# Designing a nanobody against LacA

The site considered here, on LacA from Lactococcus, is a patch of strands and loops where greasy side chains mix with glycines and a few polar residues. A binder must cover the nonpolar surface closely while finding partners for any polar groups it shuts away from water. Our binder is a nanobody (VHH) of 121 residues. All structures and changes in binding below come from computation, not measurement.

Target sequence: MKTHKIVLTSMATLLIVSGTFLPSAKPEATTKTVSTYAGSTIMWSKNVVTFTYSGGSISKSSAIQNSGAIFPLNMSQKGIRKTQSSSSMQTYVGTYTGSGGIPTPWGNANLISQTRSLRTIIHGNGSYSGGWIN

Starting nanobody: QVQLQESGGGLVQAGGSLRLSCAASRSISEFITMNWYRQPPGMQRELVATITSVGGTSYADSVKGRFTISRDRARNTVYLQMNSLKPEDTGVYYCNANRFAGGTLDVLSYWGQGTQVTVSS

Residues are numbered sequentially along each chain, not by an antibody scheme. Each round mutates the best design so far and is compared with it. Mutated residues always belong to the binder.

## Round 1: glutamine in place of Ser53, alanine in place of Asp106

This pair is predicted to bind far worse. Beforehand, Ser53 in CDR2 rests against the target's Ile112, and Asp106 in CDR3 hydrogen-bonds to the backbone of the target's Gly39. The variant cannot be placed reliably. Alanine's side chain cannot make that bond and glutamine may crowd its neighbor, but either mutation could be responsible.

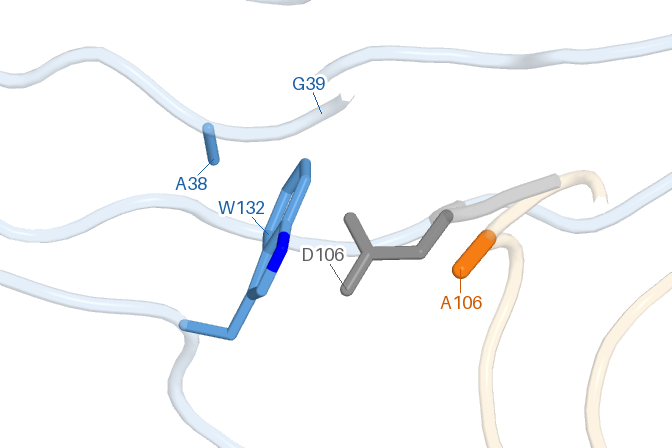
Alanine in place of Asp106, laid onto the earlier design's pose near target Ala38, Gly39 and Trp132, with the old side chain gray, the new one orange and target residues blue. In every panel, a dashed line is a polar contact in that particular model; a bond that most other predictions lack is treated as absent in the text.

## Round 2: tryptophan in place of Phe100

Tryptophan comes out far behind in the prediction. The original CDR3 phenylalanine lies against the target's Gly98, Ile112, Ser113 and Gln114, whereas the mutant has no dependable binding geometry. Glycine lets a flat ring approach the backbone closely, and the larger indole may not fit that space.

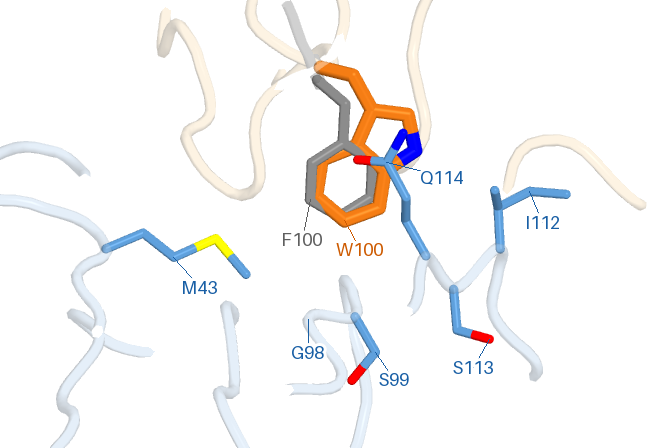
Tryptophan in place of Phe100, with target Met43, Gly98, Ser99, Ile112, Ser113 and Gln114.

## Round 3: tyrosine in place of Val54, alanine in place of Leu105

Predicted binding is much worse. Val54 in CDR2 meets the target's Asn110 and Leu111, while Leu105 in CDR3 nestles among its Met75, Tyr96, Gln114, Arg116 and Trp132. The variant's position is uncertain. Alanine probably leaves a cavity and tyrosine may be too bulky, though we cannot separate the effects.

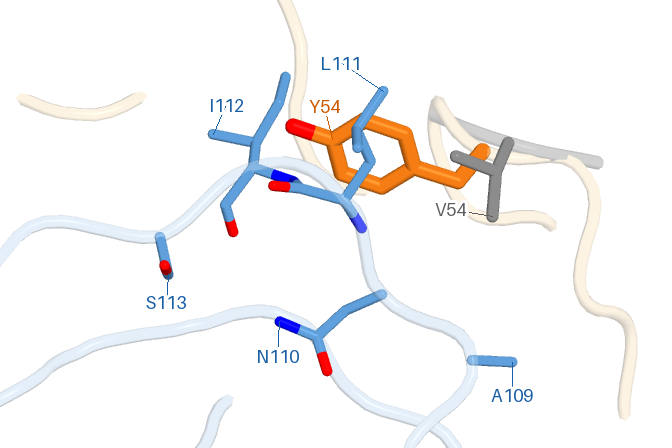
Tyrosine in place of Val54, laid onto the earlier design's pose beside target residues Ala109 through Ser113.

## Round 4: phenylalanine in place of Asn35

This mutation is predicted to bind worse. Asn35 in CDR1 only grazes the target's Pro72. Aromatic rings often stack well on proline, yet no trustworthy arrangement emerges here, leaving no new contacts to explain the loss.

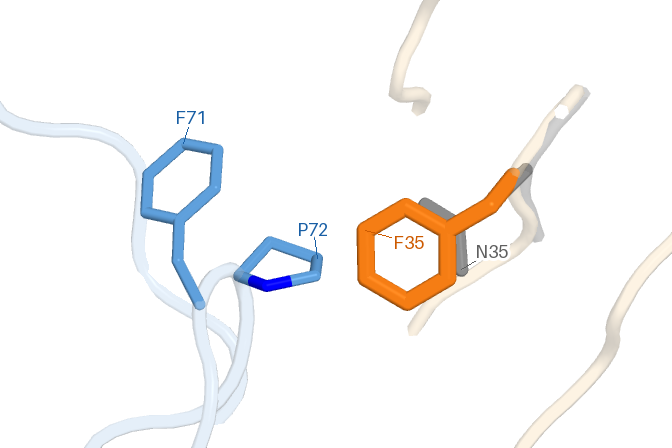
Phenylalanine in place of Asn35, laid onto the earlier design's pose near target Phe71 and Pro72.

## Round 5: alanine in place of Val54, valine in place of Asn98

Together these come out ahead in the prediction, and both are carried forward. Ala54 keeps valine's contact with the target's Leu111, gives up Asn110 and makes a backbone hydrogen bond to the target's Trp106. Binder Ser53 now bonds to the backbone of target Asn110. In CDR3, Asn98 only brushed the target's Ile42 and Leu73; Val98 settles against Leu73, which binder Val107 releases.

The smaller side chain may let CDR2 approach more closely, and valine suits greasy neighbors better than an amide does. Neither mutation can be credited alone.

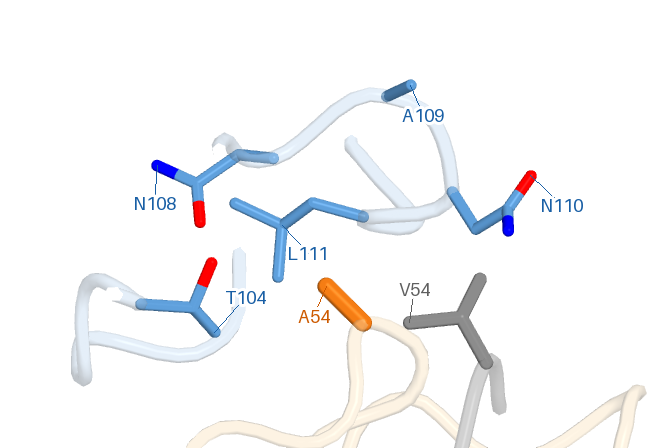
Alanine in place of Val54, with target Thr104, Asn108, Ala109, Asn110 and Leu111.

## Round 6: glutamine in place of both Phe100 and Thr104

The double mutant falls far behind in the prediction. Binder Thr104, in CDR3, only skims the target's Gln114 and Arg116, while Phe100 is closely surrounded. With the glutamines, the complex is poorly defined. Exchanging a rigid, nonpolar ring for a flexible amide is the likelier cause, although it is not isolated.

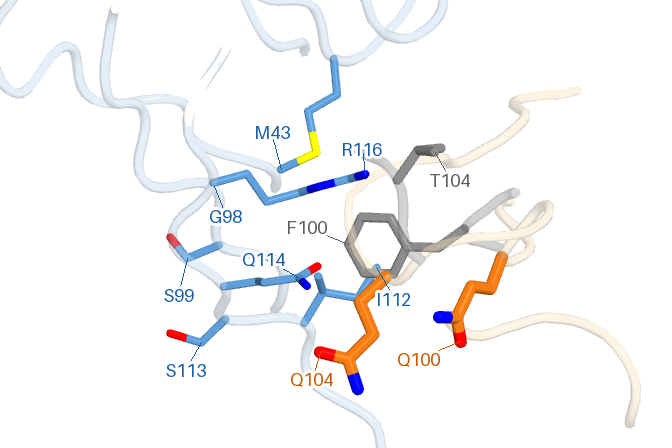
Glutamine in place of Phe100 and Thr104, with target residues including Gly98, Ile112, Gln114 and Arg116.

## Round 7: tyrosine in place of Gly55, leucine in place of Phe100

This variant is predicted to bind much worse. Gly55 in CDR2 lightly touches the target's Thr104 and Trp106, and the variant finds no convincing placement. Leucine stays greasy but lacks the flat face that Phe100 presents to the target's Gly98. Tyrosine could also crowd or stiffen CDR2.

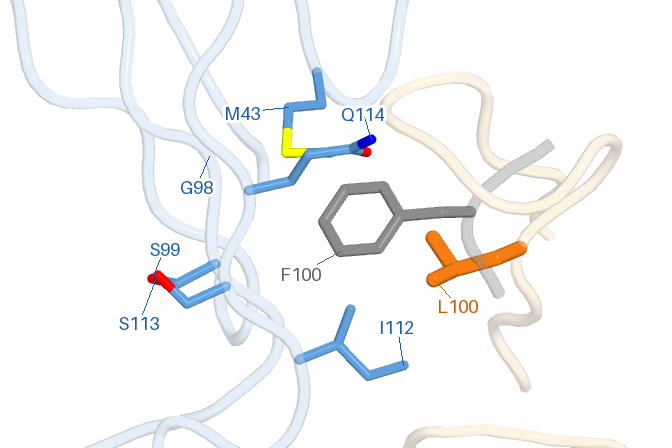
Leucine in place of Phe100, with target Met43, Gly98, Ser99, Ile112, Ser113 and Gln114.

## Round 8: tyrosine in place of Phe100

Tyrosine comes out far behind in the prediction. It adds only a hydroxyl, yet the ring's seat between the target's Gly98 and Ile112 can no longer be modelled with confidence. The space probably has neither room nor a partner for that group. Together with tryptophan, this suggests that being aromatic is not enough.

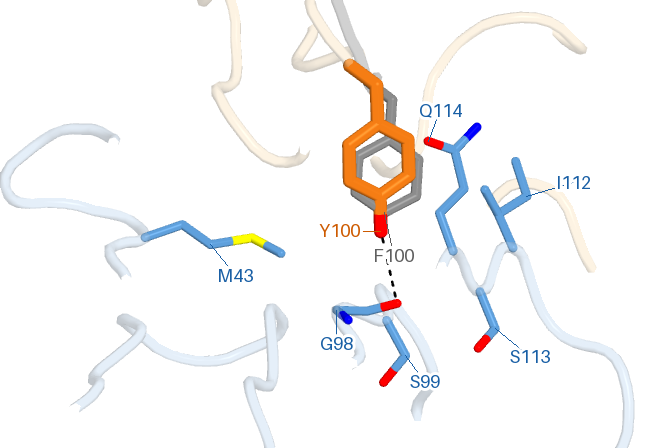
Tyrosine in place of Phe100, with target Met43, Gly98, Ser99, Ile112, Ser113 and Gln114.

## Round 9: leucine in place of Ile32, tyrosine in place of Gly103

Predicted binding is about level, and the pair is not kept. In CDR1, Leu32 retains isoleucine's contact with the target's Leu73 and trades Ser99 for Ile112. In CDR3, Tyr103 preserves glycine's hydrogen bond to the target's Arg116, which uses the binder's backbone and needs no particular side chain. Binder Thr104 adds a backbone bond to target Gln114, without evident net benefit.

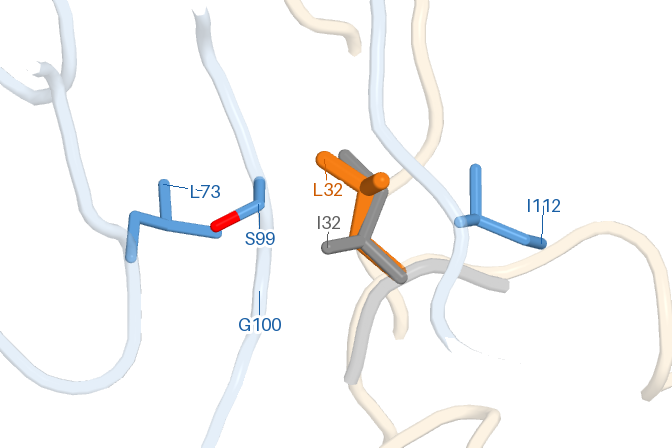
Leucine in place of Ile32, with target Leu73, Ser99, Gly100 and Ile112.

## Round 10: leucine in place of Ala54, aspartate in place of Leu105

The prediction puts this variant far behind. Ala54's hold on the target's Trp106 and Leu111, and Leu105's seat by its Met75, Tyr96 and Trp132, give way to an uncertain complex. Burying a carboxylate among these greasy groups is probably costly, even with the target's Arg116 nearby. Leucine may also obstruct CDR2, so the cause remains ambiguous.

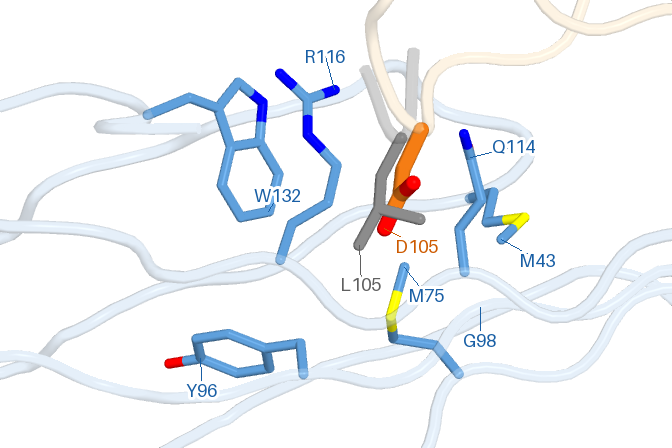
Aspartate in place of Leu105, with target residues including Met75, Tyr96, Arg116 and Trp132.

## Round 11: arginine in place of Ala101

Arginine leaves predicted binding essentially unchanged and is not adopted. Neither side chain at this CDR3 position touches the target steadily, so the charge probably stays in water. Elsewhere, binder Asp106 gains contact with target Gly39, while binder Thr52 leaves target Gly100 and binder Gly103 loses its bond to target Arg116.

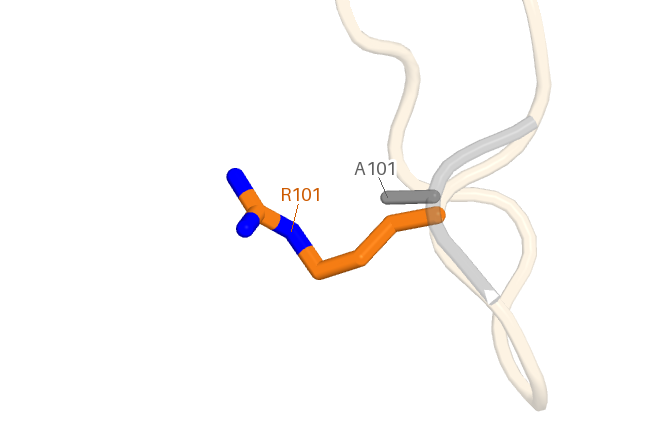
Arginine in place of Ala101, with no target residue close enough to draw.

## Round 12: arginine in place of Ala101, serine in place of Gly102

This combination is predicted to bind better and becomes the best design so far. Neither new residue contacts the target steadily, and the backbone bonds from binder Gly102 and Gly103 to target Gln114 and Arg116 disappear. Binder Phe100 also leaves target Ser113. In exchange, binder Leu105 reaches target Thr97, and binder Asp106 hydrogen-bonds to target Trp132.

Arginine alone made little difference, which points to serine, at least in arginine's company. Replacing a flexible glycine may favor a useful CDR3 shape, but the contacts alone do not explain the gain.

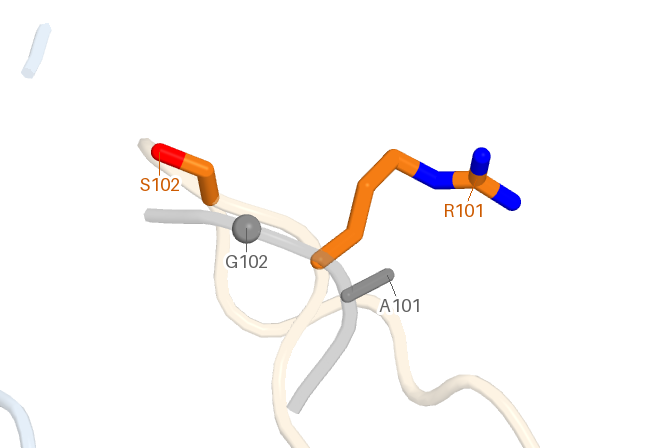
Serine in place of Gly102 and arginine in place of Ala101, with no target residue close enough to draw.

## Round 13: tyrosine in place of Ser29, leucine in place of Phe100

These mutations come out far behind in the prediction. Ser29 in CDR1 has only a glancing contact with the target's Ile112, while Phe100 now sits among its Met43, Gly98, Ile112 and Gln114. No reliable complex results. Leucine has now accompanied a large loss with two different partners, which casts suspicion on it without clearing either tyrosine.

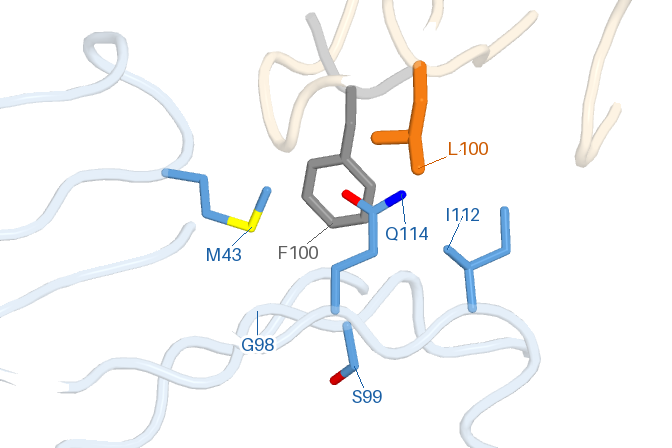
Leucine in place of Phe100, with target Met43, Gly98, Ser99, Ile112 and Gln114.

## Round 14: tryptophan in place of Asn35

Tryptophan is predicted to bind better and is kept. Where asparagine just reached the target's Pro72, Trp35 spreads across Ile70, Pro72 and Leu73 and hydrogen-bonds to the backbone of Phe71. Binder Thr52 gains target Pro72, while binder Leu47 and Thr50 lose target Phe71 and Ile102, respectively.

Indole offers both a broad nonpolar face and an NH donor. Phenylalanine lacks that donor, which may explain its opposite outcome, although it was tried in an earlier design.

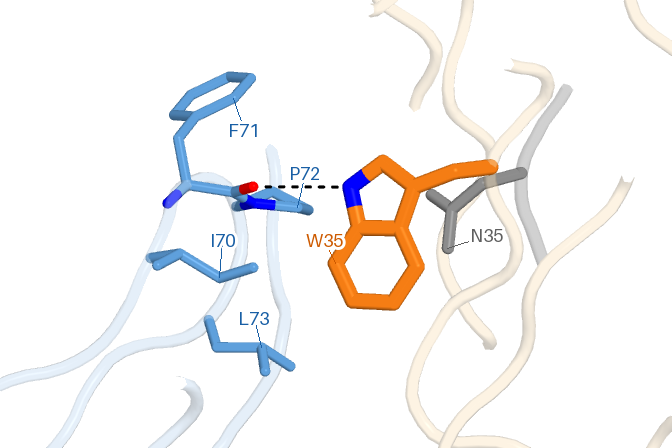
Tryptophan in place of Asn35, with target Ile70, Phe71, Pro72 and Leu73.

## Round 15: asparagine in place of Thr52, tyrosine in place of Val98

The pair comes out behind in the prediction. In CDR2, Thr52 lies against the target's Pro72, Gly100 and Ile102; Asn52 instead touches Leu111 and bonds to the backbone of Ile102. Tyr98 meets the same target residues that Val98 now does, Ile42 and Leu73. Meanwhile, binder Trp35 loses its hydrogen bond, binder Thr33 leaves target Pro72 and binder Ser58 leaves target Phe71. Either mutation may disturb the fit around this target loop, apparently outweighing the new bond.

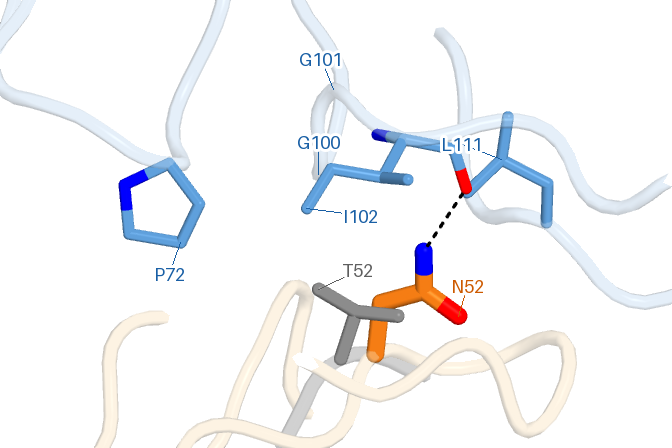
Asparagine in place of Thr52, with target Pro72, Gly100, Gly101, Ile102 and Leu111.

## The resulting design

The best design overall comes from round 14 and carries Trp35, Ala54, Val98, Arg101 and Ser102. Its interface is modelled with confidence, and it is predicted to bind far better than the starting nanobody.

Final sequence: QVQLQESGGGLVQAGGSLRLSCAASRSISEFITMWWYRQPPGMQRELVATITSAGGTSYADSVKGRFTISRDRARNTVYLQMNSLKPEDTGVYYCNAVRFRSGTLDVLSYWGQGTQVTVSS

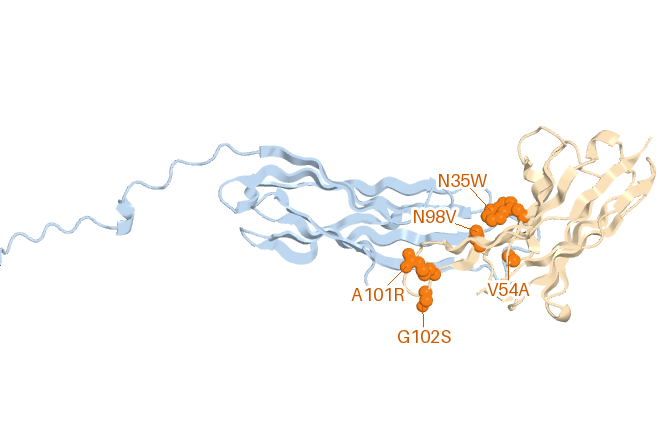
The whole final complex, with the target pale blue, the binder pale orange and side chains that differ from the start as orange spheres.

## What this target wants from a binder

The predictions favor an interface carried by nonpolar side chains of particular shapes. Binder position 100 prefers phenylalanine, lying against the target's Gly98 and Ile112. Position 35 favors tryptophan, which covers the target loop from Ile70 to Leu73 and bonds to its backbone. Leucine appears well suited to position 105, by the target's Met75, Tyr96 and Trp132, although it was only changed alongside position 54.

Around these, the favored design has a small alanine at 54, a compact valine at 98, threonine at 52 and serine at 102 beside Arg101. Binder Ser53 and Asp106 supply hydrogen bonds. The evidence for these supporting positions comes from paired mutations.

The predictions argue against replacing Phe100, even with another aromatic, and against phenylalanine at 35. More tentatively, they discourage bulk at 54, a small or charged residue at 105, and adding a hydrogen bond at the expense of close nonpolar fit.